The target is the molybdenum cofactor carrier from Alphaproteobacteria.

Target sequence: MVTVISGGQTGPDRAALEAAIATGTPYGGWCPKGGWAEDMPEPPGLLALYPNLRETPSDKPEQRTDWNVRDSDALLVLVGREGLGVSTGTERAVRHAVSSGKPVCVASVAEQEAGDRVRAFLRPFTGKPVCIAGPRESESPGLQAAALSKLQPVLAALIN

Starting binder sequence: MKELTIDLTVTREAGRELGRSERAERLIRAAARRGNFTLIIRTAPDGLTAEEFLDEFERRLAQ

Co-folded model of the target and the binder:
């Protein structure tokens, strides 16, 4: 299995954590100081729900984004119909990973075949940390649930 | 198959350029409107330049 690295934000970040928990996949990663997410603005925020996350020294999401990419061997980004451009944070993750020489997969949740491609992308990273990211729920409404639907079967298949 | 798949290798400098490219953003948005797509970018010293990557992305999107 892979280790899921996530910042815990709404959207694919949150879906990745929930899919990991549901499948028994290990998870970790950095969240902003105070456990901030857009739906959890007050401390302890994410830290109360996801004890394996660690907080960065900064309360700025950019630090945890950079550190999560730094600490991963690959980046998976899930997007909806609005694409990548609706999210400067997700664009930052992609930019950082590509410039660091790390493989990146950007996949749309809209089609069934995306799941097979994502699984093939993740398979070489068995036993390794993979960062999973995407636009916030406020940036792409409905994306969190769609990402969870795609990720849960993918992570389940990778356990074996 | 309806899925558009782009799996290409670029140089590290191209990766930095692609990370801030308005053309890359437009092409990803166009691919998303078309339906399901997968974009994989890998990095190696002998990879494509940003322009070569974007030209190939655009060519595949047009098919």

Every structure and binding effect described here is predicted by computation rather than measured.

What does leucine in place of the binder's Glu3 do?

Result: Predicted binding is unchanged. This loop residue trades a glancing contact with the target's Arg117 for packing against its Glu111, apparently an even exchange. The starting design remains the template, the best design so far, on which each candidate is built.

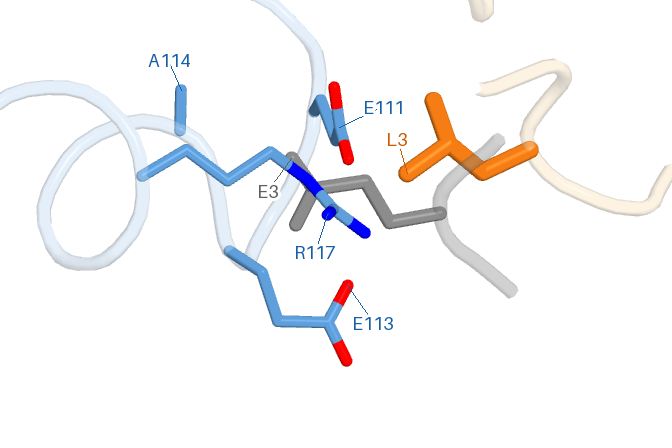
Leucine (orange) in place of Glu3 (gray), with the target's Glu111, Glu113, Ala114 and Arg117 in blue. Each close-up shows one of several predicted models, with close polar atoms joined by dashes; the text follows the consensus of the predictions, so the two can differ.

What about tyrosine in place of Glu3?

Result: Predicted affinity holds steady. The ring also rests against the target's Glu111, and binder Ala32 meets target Leu84, but the added contacts bring no evident benefit.

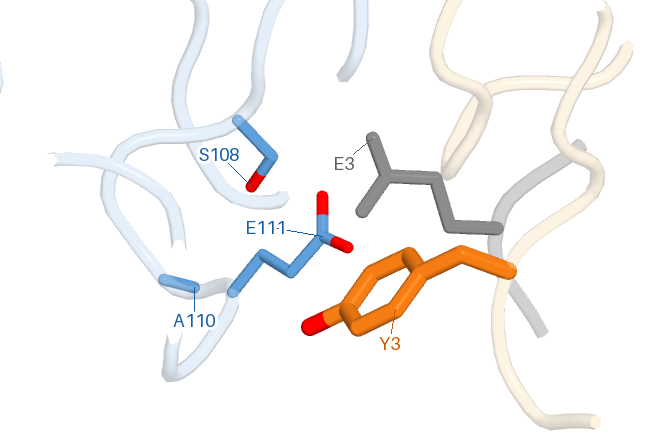
Tyrosine in place of Glu3, with the old binder overlaid on the new pose, near target Ser108, Ala110 and Glu111.

How does the binder fare with methionine in place of Leu39 and valine in place of Ile40?

Result: Predicted binding is about the same. On the binder's second strand, Met39 keeps the backbone hydrogen bond to target Val106 and adds packing there, while Val40 still lies against target Cys105 and Phe121. These conservative swaps seem to preserve the strand pairing, and neither is kept.

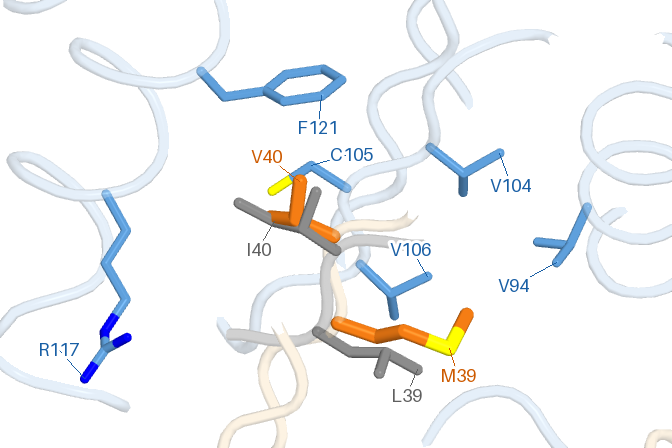
Methionine in place of Leu39 and valine in place of Ile40, near target Cys105, Val106 and Phe121.

Does alanine in place of Gly35 matter?

Result: Predicted affinity stays level. This loop position only grazes the target's Glu111, and the added methyl group merely brings it within reach of target Ser108 as well.

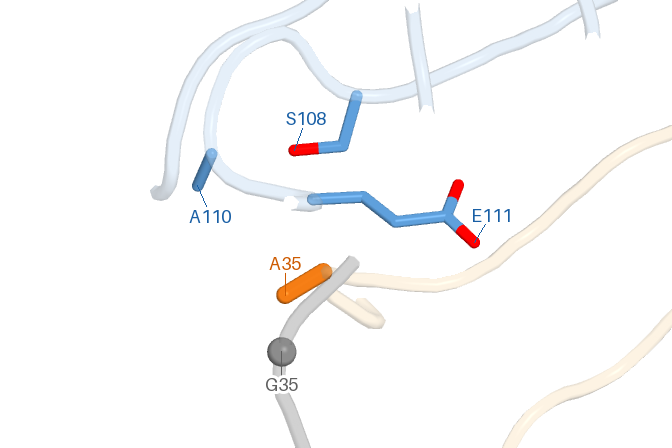
Alanine in place of Gly35, near target Ser108, Ala110 and Glu111.

What comes of lysine in place of Glu3 with tryptophan in place of Phe37?

Result: The candidate is a comparable predicted binder, so the template stands. Lys3 forms a salt bridge with the target's Glu111 but approaches its positive Arg117, effects that may cancel. On the second strand, Trp37 retains phenylalanine's contact with target Val106 and also reaches Leu84.

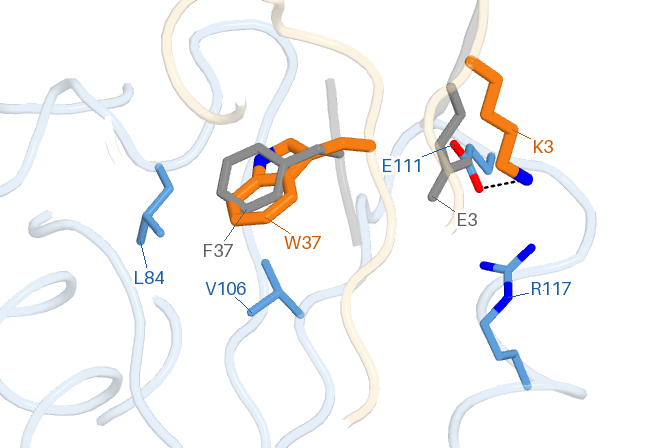
Lysine in place of Glu3 and tryptophan in place of Phe37, with the old binder overlaid, near target Leu84, Val106, Glu111 and Arg117.

And phenylalanine in place of Ala24 with threonine in place of Phe37?

Result: Predicted affinity rises sharply, and this candidate becomes the template. Ala24, in the second helix, had no lasting target contact, whereas Phe24 presses against the target's hydrophobic Val98. Thr37 gives up packing against target Val106 for light contacts. Binder Leu18 also meets Val98, and binder Arg12 settles against target Ser100 and Gly101. The new ring plausibly helps, but this pair cannot separate the two swaps.

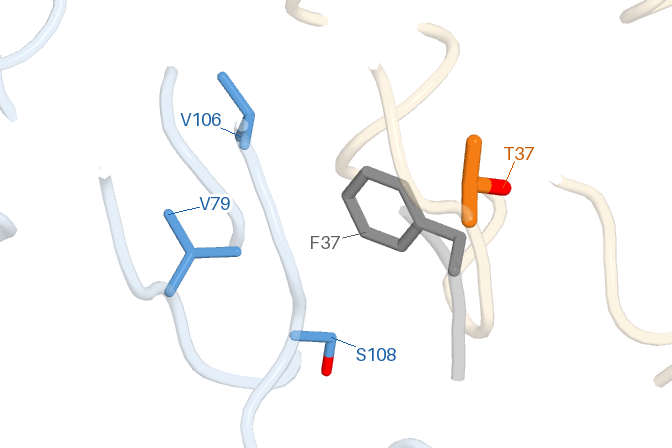
Threonine in place of Phe37, near target Val79, Val106 and Ser108.

What happens with valine in place of Thr38?

Result: Predicted binding is greatly reduced. Both side chains lean from the second strand onto the target's Arg117, but valine loses the hydrogen bond to its Glu111. Since their shapes are similar, the missing hydroxyl is the likely cause.

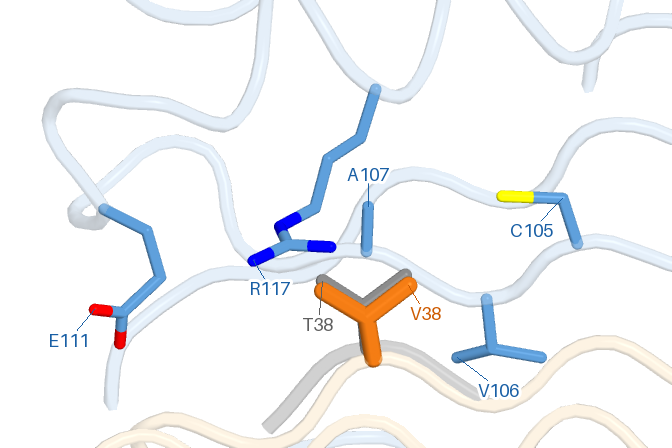
Valine in place of Thr38, near target Glu111 and Arg117.

How does phenylalanine in place of Ile40 perform?

Result: This is a far poorer predicted binder. The ring touches the same target residues as isoleucine, Cys105 and Phe121, so the contacts do not explain the drop. It may be too bulky for the site.

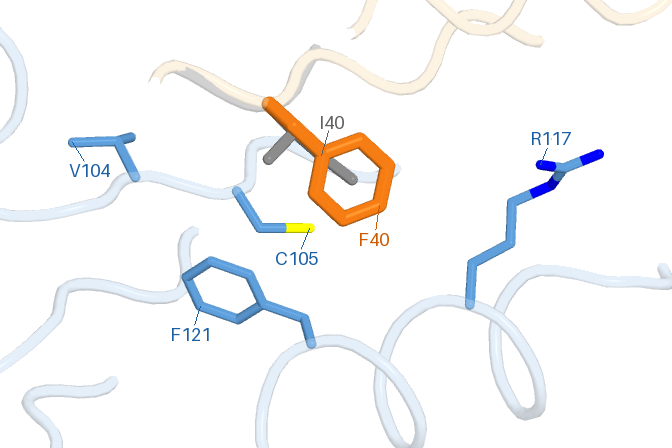
Phenylalanine in place of Ile40, near target Cys105 and Phe121.

What is the effect of aspartate in place of Asn36?

Result: Predicted affinity falls. The neutral loop asparagine rests against the target's Glu111, while aspartate hardly reaches it, probably because the negative charges repel. A new hydrogen bond from binder Glu3 to the backbone of target Gln112 does not compensate.

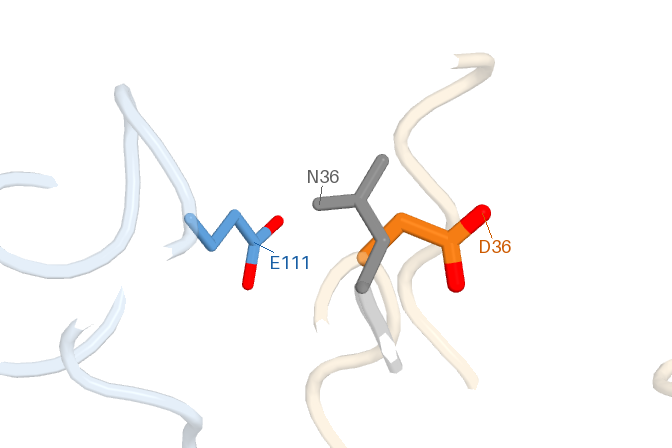
Aspartate in place of Asn36, near target Glu111.

Does serine in place of Arg16 change anything?

Result: The candidate is expected to be a much weaker binder. Either residue, in the first helix, only brushes the target's Val98 and Ser99, so the contacts offer no explanation. Serine may support the helix less well.

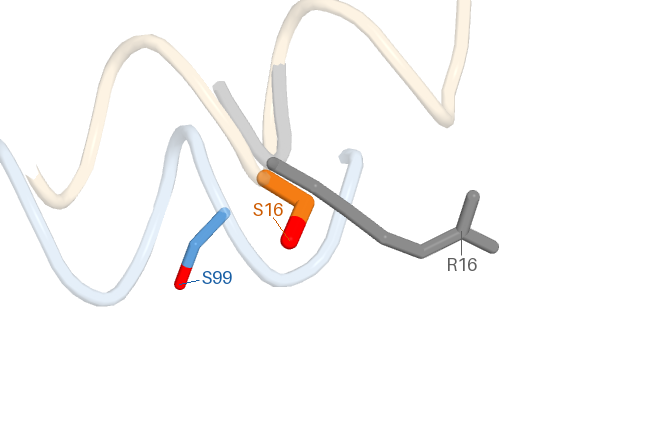
Serine in place of Arg16, near target Ser99.

What about tyrosine in place of Arg29?

Result: Predicted binding is reduced. From the second helix, tyrosine keeps the contact with target Gly85 and adds a hydrogen bond to its backbone. However, arginine's salt bridge to target Glu91 is lost, and that charge pair appears to be worth more.

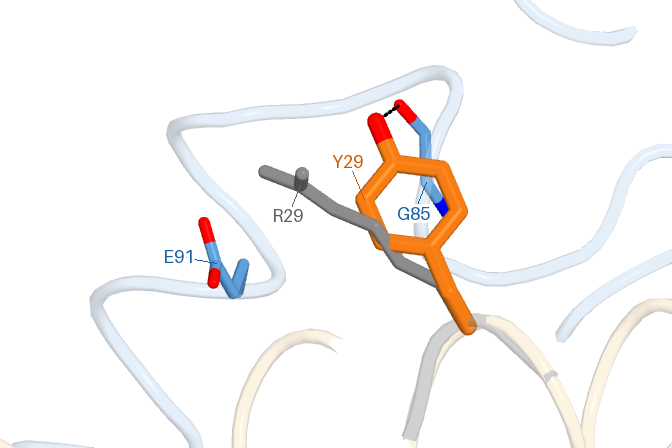
Tyrosine in place of Arg29, near target Gly85 and Glu91.

How does methionine in place of Ile40 compare?

Result: Predicted affinity falls steeply. Methionine still meets the target's Cys105 and Phe121, while binder Arg12 loses its packing against target Ser100 and Gly101. As valine was tolerated in an earlier pair and phenylalanine was not, this position may need a compact, beta-branched residue, the kind that suits a strand.

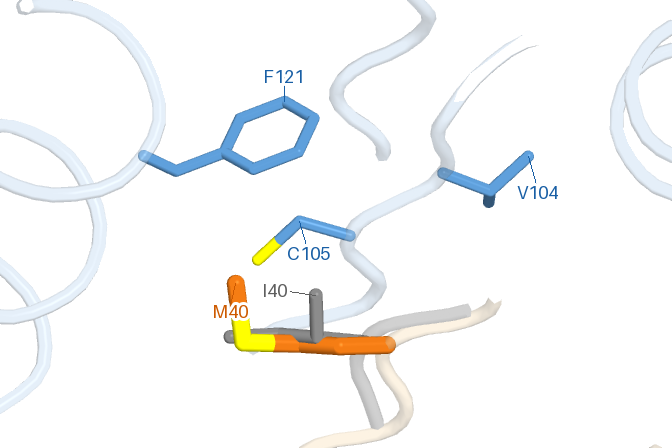
Methionine in place of Ile40, near target Val104, Cys105 and Phe121.

What follows from tyrosine in place of Arg16 with glutamate in place of Gly19?

Result: The pair makes a much poorer predicted binder. Both first-helix residues gain contacts: Tyr16 lies against the target's Ser99, and Glu19 hydrogen-bonds to that serine and packs against it and target Arg95. The backbone hydrogen bond from position 19 to Arg95 survives, so the contacts leave the loss unexplained.

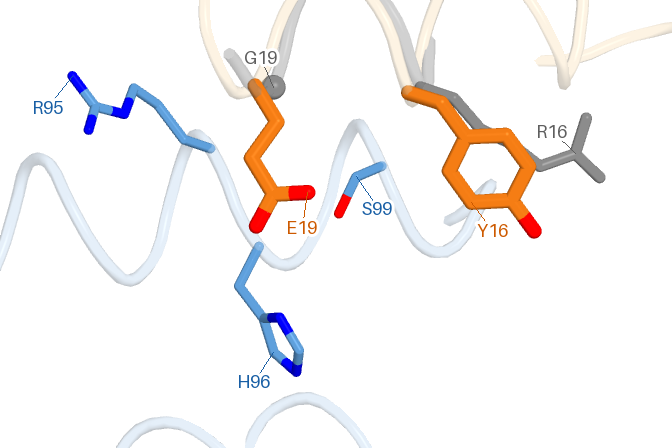
Tyrosine in place of Arg16 and glutamate in place of Gly19, near target Arg95, His96 and Ser99.

What does glutamate in place of Gly19 do alone?

Result: Predicted binding is reduced, though less than with the pair. Glutamate adds the same contacts with target Arg95 and Ser99, yet glycine may fit this close approach more easily. The comparison suggests that replacing Arg16 carried its own cost.

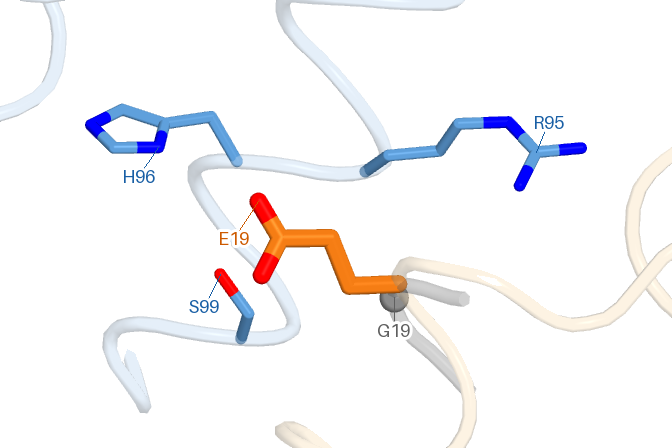
Glutamate in place of Gly19, near target Arg95, His96 and Ser99.

What happens with phenylalanine in place of Thr5?

Result: Predicted binding is improved, and the swap joins the template. This first-strand position loses a hydrogen bond to the target's Arg117 but still packs against it, and binder Ile41 loses contact with target Val98. An aromatic face can pair favorably with arginine's flat, positive tip, which may outweigh both losses.

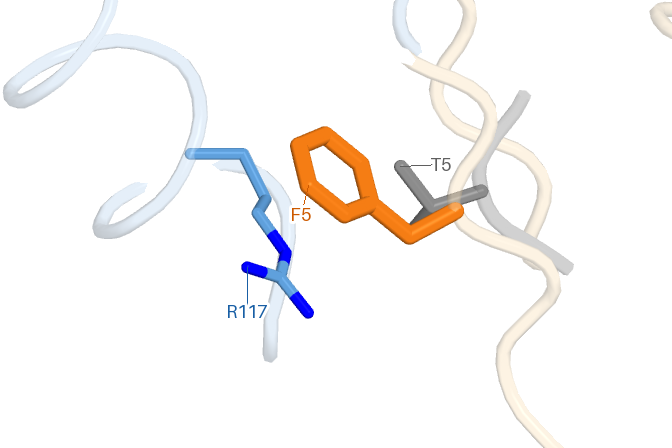
Phenylalanine in place of Thr5, near target Arg117.

And valine in place of Phe24?

Result: Predicted affinity falls sharply. Phenylalanine covers Val94 and Val98 on the target's helix, whereas the shorter valine makes no lasting contact. Binder Leu18 and Glu25 also lose their packing against that helix. This single swap supports the idea that the ring is a hydrophobic anchor.

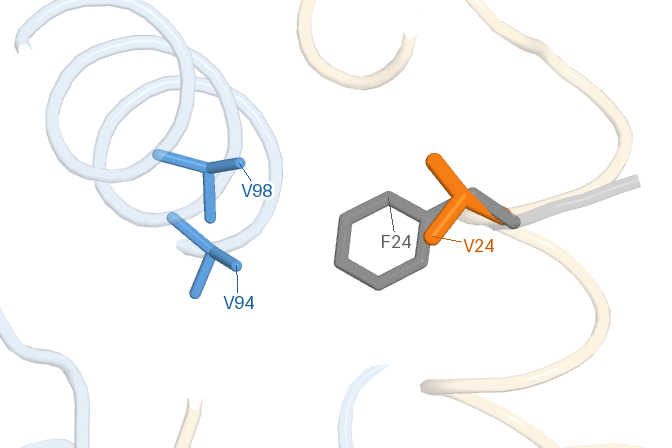
Valine in place of Phe24, near target Val94 and Val98.

How does the binder fare with glutamine in place of Phe5 and isoleucine in place of Thr37?

Result: It is expected to be a far weaker binder. Gln5 packs against and hydrogen-bonds to target Arg117, as threonine did, but lacks the ring. Ile37 only skims target Val106, losing threonine's light contacts with Ala107 and Ser108, and binder Asn36 loses a backbone hydrogen bond to target Glu111. Either swap, or both, could be responsible.

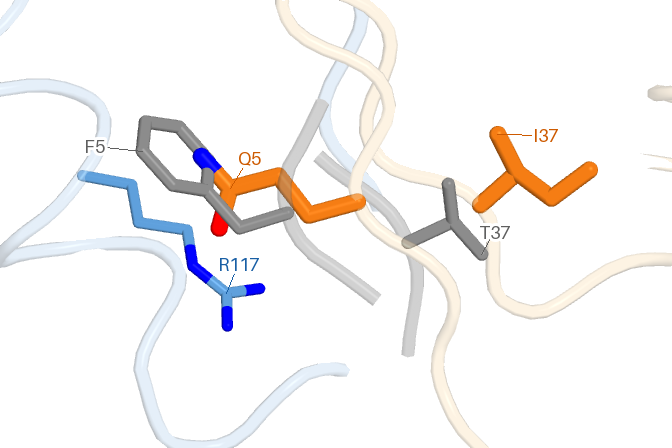
Glutamine in place of Phe5 and isoleucine in place of Thr37, with target Arg117.

What is the effect of methionine in place of Glu25?

Result: This is a better predicted binder and becomes the template. In the second helix, glutamate formed a salt bridge with the target's Arg95 but sat near its negative Glu91. Methionine packs against both, so relief from repulsion and added packing may more than repay the lost bridge.

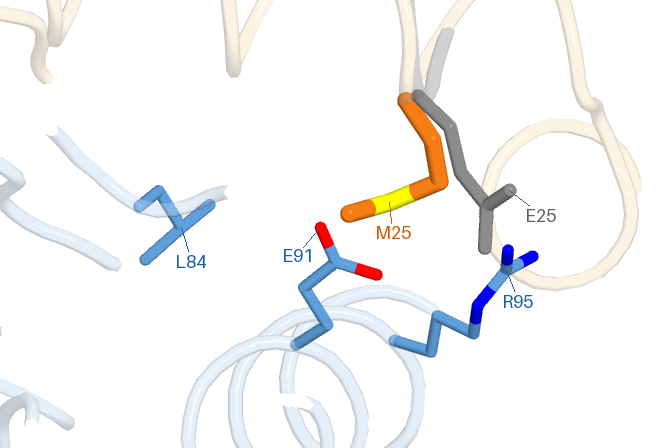
Methionine in place of Glu25, near target Leu84, Glu91 and Arg95.

What comes of serine in place of Glu3 with alanine in place of Gly15?

Result: Predicted binding is unchanged, and neither swap is kept. Ser3 gives up packing and a salt bridge to target Arg117 but replaces likely repulsion from target Glu111 with a hydrogen bond, perhaps a balanced trade. Ala15, in the first helix, stays at the fringe of target Val98 and Ser99.

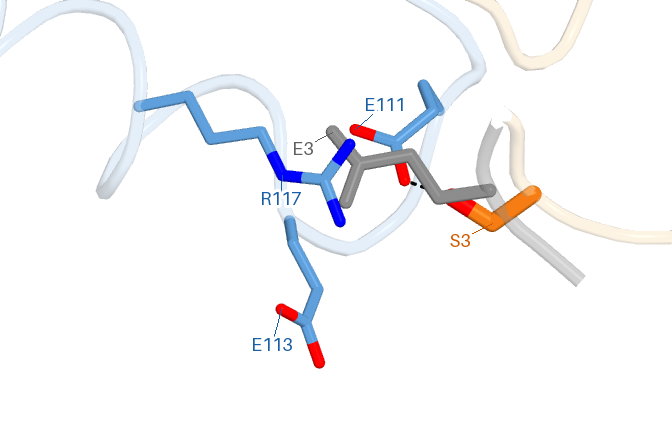
Serine in place of Glu3, near target Glu111, Glu113 and Arg117.

The best design overall carries Phe5, Phe24, Met25 and Thr37 and is a far better predicted binder than the start. Its sequence is: MKELFIDLTVTREAGRELGRSERFMRLIRAAARRGNTTLIIRTAPDGLTAEEFLDEFERRLAQ

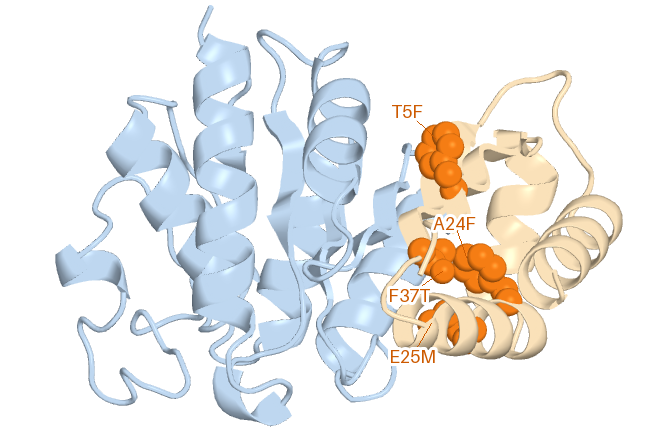
The final complex, with the target pale blue, the binder pale orange and side chains that differ from the start as orange spheres.

What does this target want from a binder?

The predictions favor a strand that pairs with the target's own, with backbone hydrogen bonds from binder positions 37, 39 and 41 to target Ser108, Val106 and Val104. Along it, they favor threonine at 38 and a compact, beta-branched hydrophobic residue at 40, facing target Cys105 and Phe121. On the first strand, an aromatic ring at 5 suits target Arg117.

Against the target's helix, they favor a large hydrophobic ring at 24 over Val94 and Val98, an uncharged, flexible side chain at 25 against Glu91 and Arg95, and arginine at 29 to pair with Glu91. Binder Arg16 and Gly19 are best retained, while position 3 tolerates varied chemistry.

The predictions argue against shrinking position 24, removing the hydroxyl at 38, putting phenylalanine or methionine at 40, or placing a negative charge at 36 beside target Glu111.